# Minibinder design against a DUF3224 domain-containing protein

The target was a bacterial DUF3224 domain-containing protein.

Target sequence: MKATGTFELTAFDPTDLQPQPPIATALPVGVTLMTKEYAGEITGRSATLFTAAFDIAGGAGTYIAMESFEGALHGKAGAFNFVHSATTAGTDRTDEFFHIVPASGTADLAGITGTGALSVDATGTHHIWFEYELP

Starting binder: SEEELRRLAEALVEAAEEGNVRVMFEIIEKNKETLRPPPDEEGRRIYRRLQPLVPYSGHGDYREALRR

In silico complex, binder last:
């Protein structure tokens, strides 16, 4: 099953978290708390732990995000976690992964498994889809 | 400088909260020298807090459109 949607970021809460002990590299590692609101075949919200090291001026770097989603896929209501990562050299997304965390589903989404992806289009709209299975 | 970085940080976060990808990209493009990783601890703390904005801003796709 493939659920497609868009999202908007609804909160940004930067933290002072960093790797401990502190190790000074060329790119500082940081952690930010984010929330998102979804529309389309995916409706609801998520909360994200976003970990990244990016060269802001050059637009290059890597992130890893762990998210908790609450809402509905194709009208099936529940919650689950998903994890994703990508590397960019400025205009691309490489070394991507995106997985629904097994055993994290609740309610009508209990037993959910699968993959997915994100993209950002030329207008800045964030697109997301889940390719998922239910027992 | 730290002060310049703080000013840009406030502008970038505000643009991100409004979903204003074009403004975020313009700020970054116009301020690349200030947005380099700083050598001082407080500057690096500010820099860490800004890094997550890049992948969610459409930064890569918008830059590609500008190159055309």
């Amino acid at each position: 099953m493939k659920a497609t949607g868009t999202f908007e970021l609804t909160a940004f809460d930067p933290t002072d978290l960093q790797p401990q002990p502190p190790i000074a590299t060329a790119l500082p590692v940081g952690v930010t708390l984010m929330t998102k609101e979804y529309a389309g075949e995916i409706t609801g919200r998520s909360a994200t732990l976003f970990t990244a090291a990016f060269d802001i001026a050059g637009g290059a770097g890597t992130y890893i995000a762990m998210e908790s989603f609450e809402g509905a896929l194709h009208g099936k209501a529940g919650a689950f976690n998903f994890v994703h990562s990508a590397t960019t050299a400025g205009t691309d997304r490489t070394d991507e992964f995106f997985h629904i965390v097994p055993a994290s589903g609740t309610a009508d989404l209990a037993g959910i498994t699968g993959t997915g992806a994100l993209s950002v289009d030329a207008t800045g709209t964030h697109h997301i889809w889940f390719e998922y299975e239910l027992p | 400088s730290e002060e310049e970085l703080r000013r840009l940080a406030e502008a970038l976060v505000e643009a991100a909260e409004e979903g204003n990808v074009r403004v975020m990209f313009e700020i970054i493009e116009k301020n690349k020298e200030t947005l380099r990783p700083p050598p001082d601890e407080e500057g690096r703390r500010i820099y860490r807090r800004l890094q997550p904005l890049v992948p969610y801003s459409g930064h890569g796709d918008y830059r590609e459109a500008l190159r055309r």

All structures and binding changes were computed predictions, not laboratory measurements.

Round 1. R63E reversed the charge of a binder helix 4 residue that grazed target G58, G59, G90 and T91. The swap was predicted to leave a weaker binder than the starting baseline and was dropped. The variant could not be placed reliably, and such faint contacts did not explain the loss.

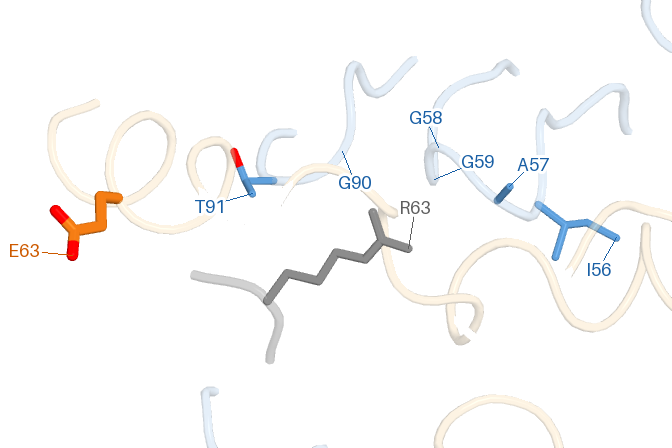
R63E overlaid on the earlier pose near target G58, G59, G90 and T91, with the old side chain gray, the new one orange and target residues blue. Only one of the repeated predictions is pictured each time, with dashes for its possible hydrogen bonds; the text follows the consensus of the predictions, so the two can differ.

Round 2. P55L replaced a binder helix 3 proline that rested on target F50. The variant was predicted to bind more tightly and became the baseline. L55 reached target F54 as well as F50, the pose shifted, and binder A16 left target F12. Leucine probably filled this aromatic patch better, and may also have suited the helix.

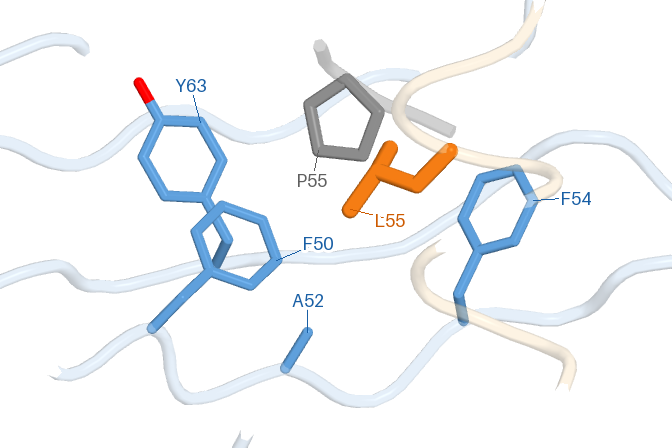
P55L beside target F50, A52, F54 and Y63.

Round 3. R48W changed a binder helix 3 arginine that hydrogen-bonded to target Q18 and lay along P28, V29 and G30. With it in place, predicted binding was weaker than for the baseline. Tryptophan touched target T15, D16, Q18, P28 and G30 but lacked that hydrogen bond, and binder R49 and Q51 lost bonds to the target backbone. The bulky ring probably disturbed this polar network.

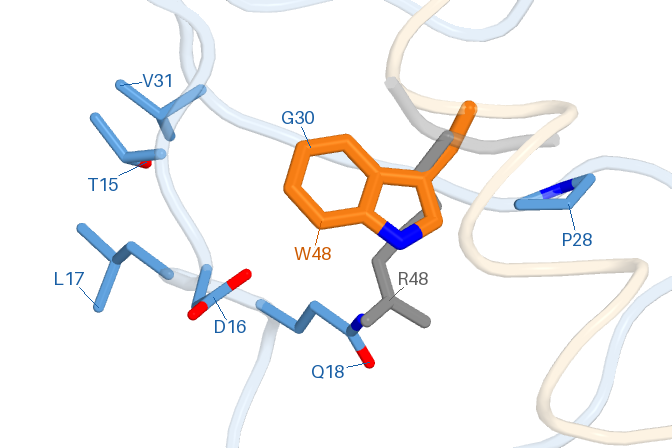
R48W among target T15, D16, Q18, P28 and G30.

Round 4. Q51F+L55K altered binder helix 3, where Q51 hydrogen-bonded to the backbone of target A52 and F54, and L55 contacted target F50 and F54. Predicted binding fell sharply, and no reliable pose emerged. Phenylalanine cannot make glutamine's side-chain hydrogen bonds, and lysine brings charge to an aromatic patch, so either could have been responsible.

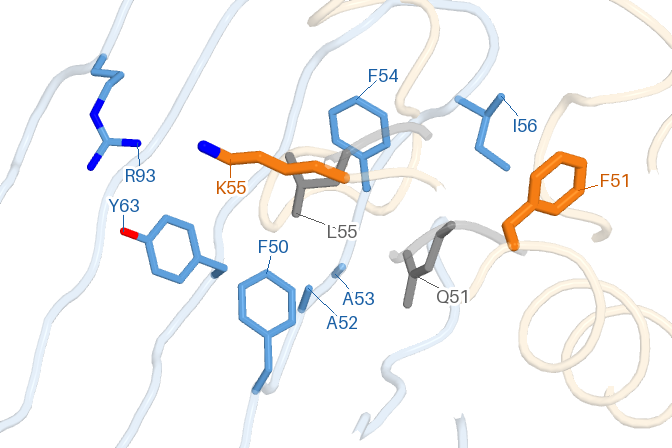
Q51F+L55K overlaid on the earlier pose near target F50, A52 and F54.

Round 5. H59I replaced a binder loop histidine that only brushed target L9. Swapping it in gave a stronger predicted binder, which became the baseline. I59 made no consistent target contact, so the contacts did not explain the gain.

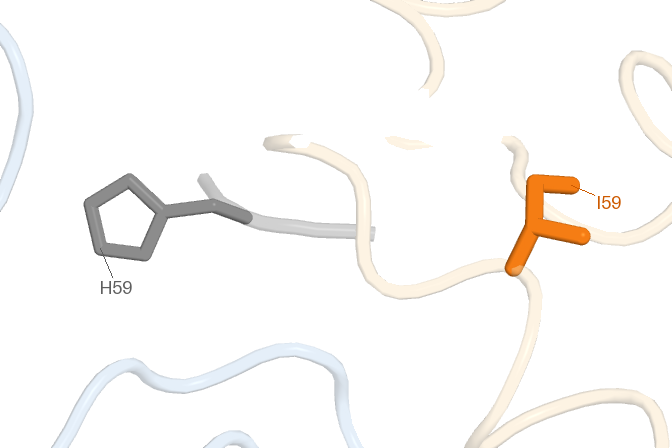
H59I with the old binder overlaid on the new pose and no target residue close enough to draw.

Round 6. L53F enlarged a binder helix 3 residue lying against target F12. The variant was expected to bind about as tightly as the baseline and was not kept. F53 added target P14, and binder Y56 reached target F12, but binder P52 and L55 lost target F50 and Y63, respectively. Gains and losses may have cancelled.

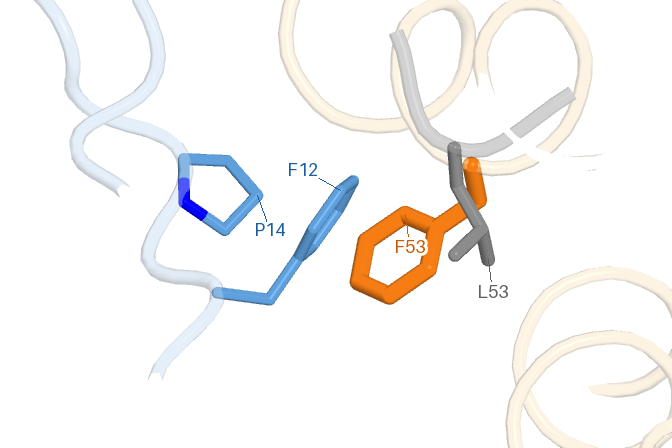
L53F beside target F12 and P14.

Round 7. L35Q changed a binder loop leucine that leaned on target I56. With glutamine in place, predicted binding was far weaker than for the baseline. No dependable pose remained, suggesting that a polar amide could not replace the hydrophobic cover over I56.

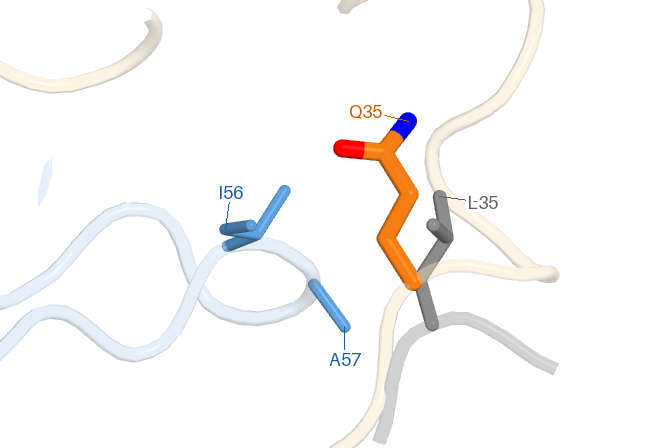
L35Q near target I56 and A57.

Round 8. Y47M replaced a binder helix 3 tyrosine that contacted target P28 and I56 and hydrogen-bonded to the F54 and I56 backbone. Predicted binding was reduced. Methionine retained only the packing against I56, and binder P37 lost target P28. Tyrosine probably fitted because it supplied both a ring and a hydroxyl.

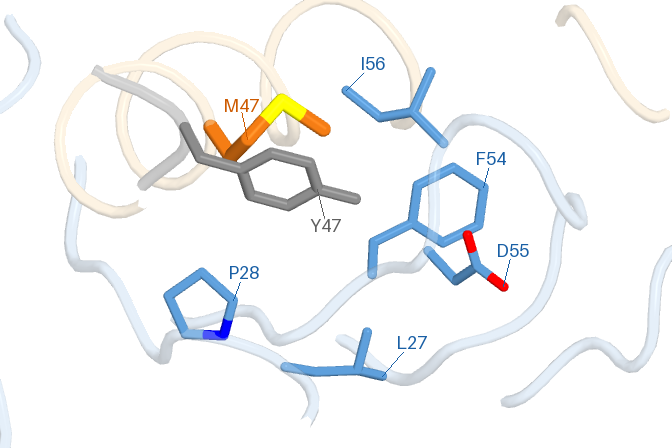
Y47M beside target P28, F54 and I56.

Round 9. Y56M changed a binder helix 3 tyrosine nestled against target F7, L9, M34 and H126, with a hydrogen bond from its backbone to H126. The swap left a weaker predicted binder. Methionine kept target L9 and M34 and gained F50, but lost F7 and H126. A broad ring seemed to span this surface better than a flexible chain.

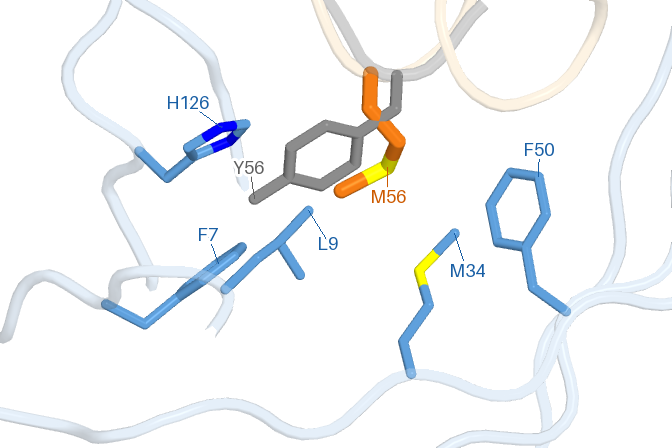
Y56M among target F7, L9, M34, F50 and H126.

Round 10. L55Y enlarged the binder leucine that by then touched target F50, F54 and Y63. Taken alone, it was predicted to loosen binding relative to the baseline. Tyrosine kept those partners, but binder Q51 lost its bond to target A52, and binder Y56 traded target F7 for F50. The extra bulk may have displaced its neighbors.

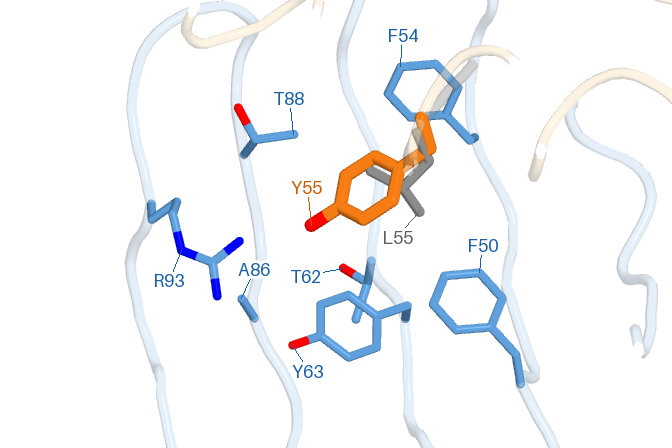
L55Y against target F50, F54 and Y63.

Round 11. Y47L+R48E changed adjacent binder helix 3 residues that both touched target P28; Y47 also bonded to the target backbone, and R48 to target Q18. With both in place, predicted binding was far weaker, and the pose was uncertain. Losing the hydroxyl or placing negative charge near target D16 could have hurt, but the effects were not separable.

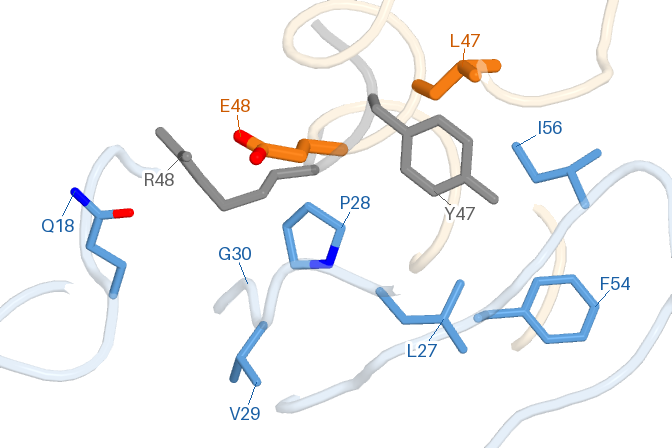
Y47L+R48E near target Q18, P28, F54 and I56.

Round 12. R44Q shortened a binder helix 3 residue that touched target P28 and hydrogen-bonded to the T25 backbone. Computed binding declined from the baseline. Glutamine still met P28 but lost the hydrogen bond, probably for lack of reach.

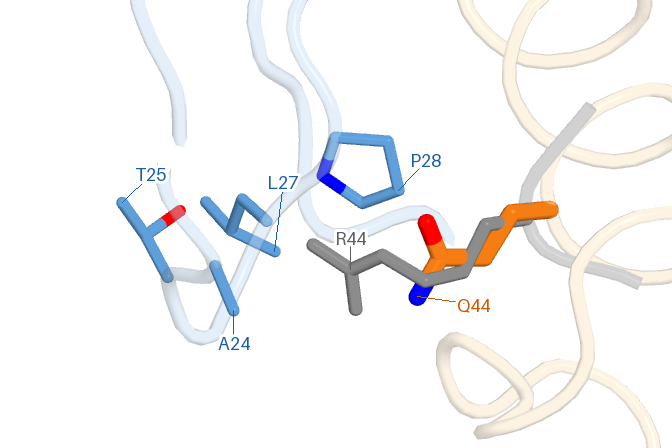
R44Q beside target T25 and P28.

Round 13. P37A+P39A replaced two binder loop prolines: P37 rested on target A26 and P28, while P39 had no lasting contact. The pair gave a stronger predicted binder and became the baseline. A37 only skimmed the target and binder R49 and P52 lost contacts, but binder I59 gained target Y63 and T88, and binder R63 gained target T91. A looser loop may have let the binder resettle, though neither substitution was tested alone.

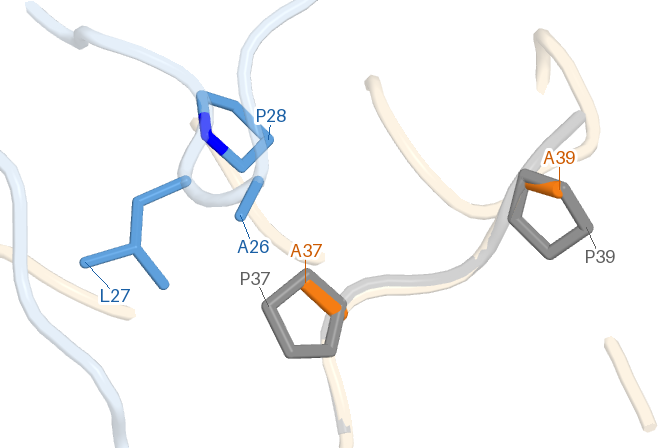
P37A+P39A with target A26, L27 and P28.

Round 14. I28R+Y62L changed binder I28 in helix 2, which touched target I56, and binder Y62 in helix 4, which touched target V120 and A122. The variant was expected to bind far less tightly than the baseline. It had no reliable pose; charge beside hydrophobic I56, loss of the tyrosine ring, or both might have been the cause.

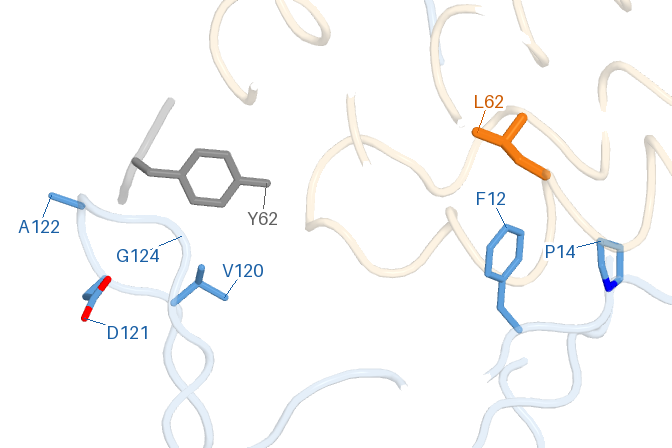
Y62L overlaid on the earlier pose near target V120, D121 and A122.

Round 15. E17D+I59T altered binder E17 in helix 1, which had no regular target partner, and binder loop residue I59, by then against target Y63, A86, T88 and R93. With both in place, predicted binding was weaker. D17 stayed uninvolved, T59 only grazed the target, and binder Q51 lost its bond to target P28. Smaller, polar threonine plausibly packed less well, although E17D could have contributed.

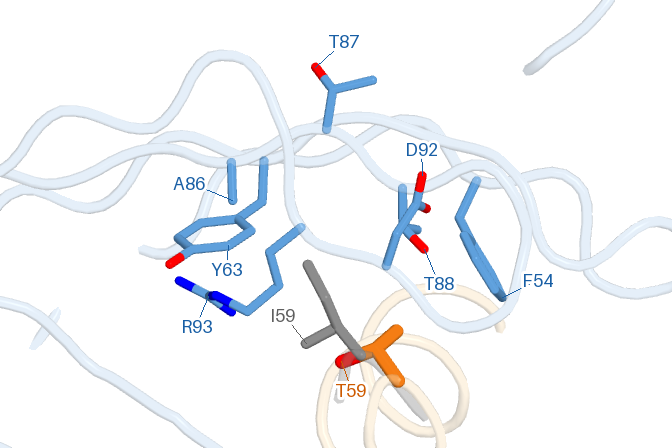
I59T near target Y63, A86, T88 and R93.

Round 16. L55P restored the binder's original proline where leucine contacted target F50, F54 and Y63. Predicted binding was greatly reduced. Proline touched the same residues, but despite new contacts elsewhere, binder Y47 lost its bond to target F54, and binder Q51 its bonds to target P28 and A52. Proline may have distorted helix 3 or changed how it sat.

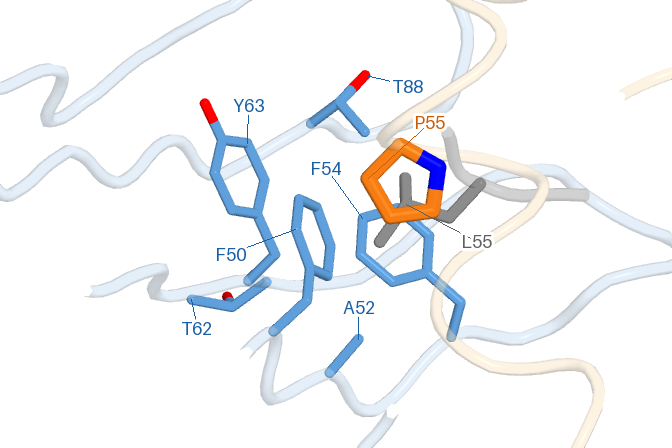
L55P against target F50, F54 and Y63.

Round 17. V13M+I59L changed binder V13 in helix 1, which lacked a stable contact, and binder I59, which met target Y63, A86, T88 and R93. The swaps left a far weaker predicted binder. Neither new residue held a contact, and binder Y47 and Q51 lost bonds to the target backbone. Isoleucine's shape may have mattered, but methionine could also have perturbed the binder.

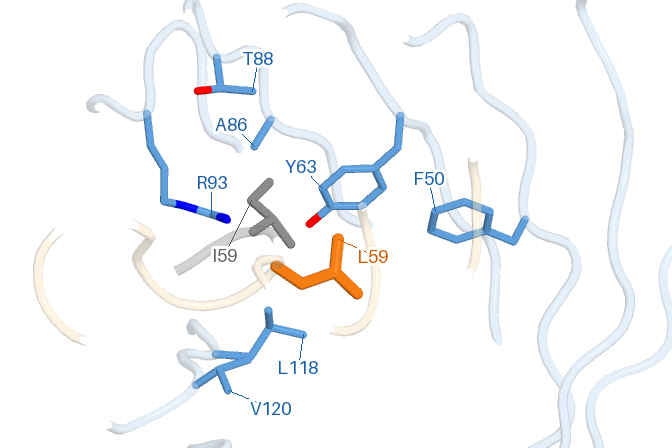
I59L near target Y63, A86, T88 and R93.

Round 18. Y47R replaced the binder tyrosine that lay against target P28 and I56 and bonded to the F54 and I56 backbone. The variant was predicted to bind far less tightly than the baseline. Arginine scarcely reached P28 and I56, and binder L55 and I59 both lost target Y63. As with methionine, a flexible chain apparently could not replace the ring and hydroxyl.

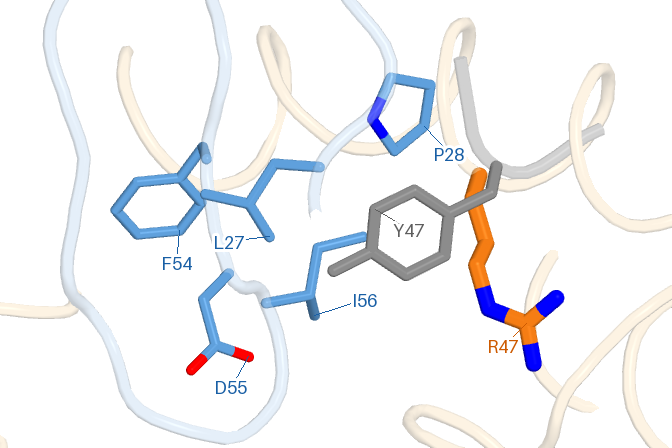
Y47R beside target P28, F54 and I56.

The best design came from round 13 and carried P37A+P39A+P55L+H59I. It was predicted to bind far better than the starting design, with a confidently modelled interface.

Final binder: SEEELRRLAEALVEAAEEGNVRVMFEIIEKNKETLRAPADEEGRRIYRRLQPLVLYSGIGDYREALRR

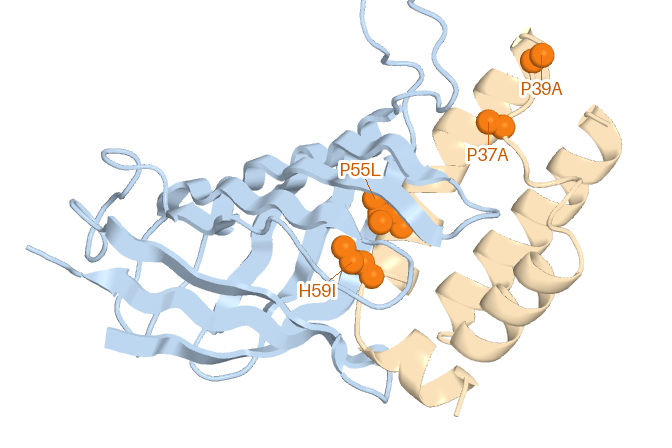
The final complex, with the target pale blue, the binder pale orange and side chains that differ from the start as orange spheres.

Overall, the predictions favored a binder whose helix 3 combined hydrophobic packing with hydrogen bonds to the target's strand backbone. Binder Y47 and Q51 supplied those bonds, L55 gave a medium-sized aliphatic fit to target F50, F54 and Y63, and aromatic Y56 spanned target F7, L9, M34 and H126. Long, positive side chains suited binder positions 44 and 48, and in the final model binder R45, R48 and R49 formed salt bridges with target D16.

Outside that helix, the favored design had hydrophobic I28 and L35 over target I56, I59 against target Y63 and T88, Y62 and R63 in helix 4, and alanines together at 37 and 39. The predictions argued against replacing binder Y47, and against proline or tyrosine at 55, tryptophan at 48, methionine at 56, glutamine at 35 or 44, and glutamate at 63.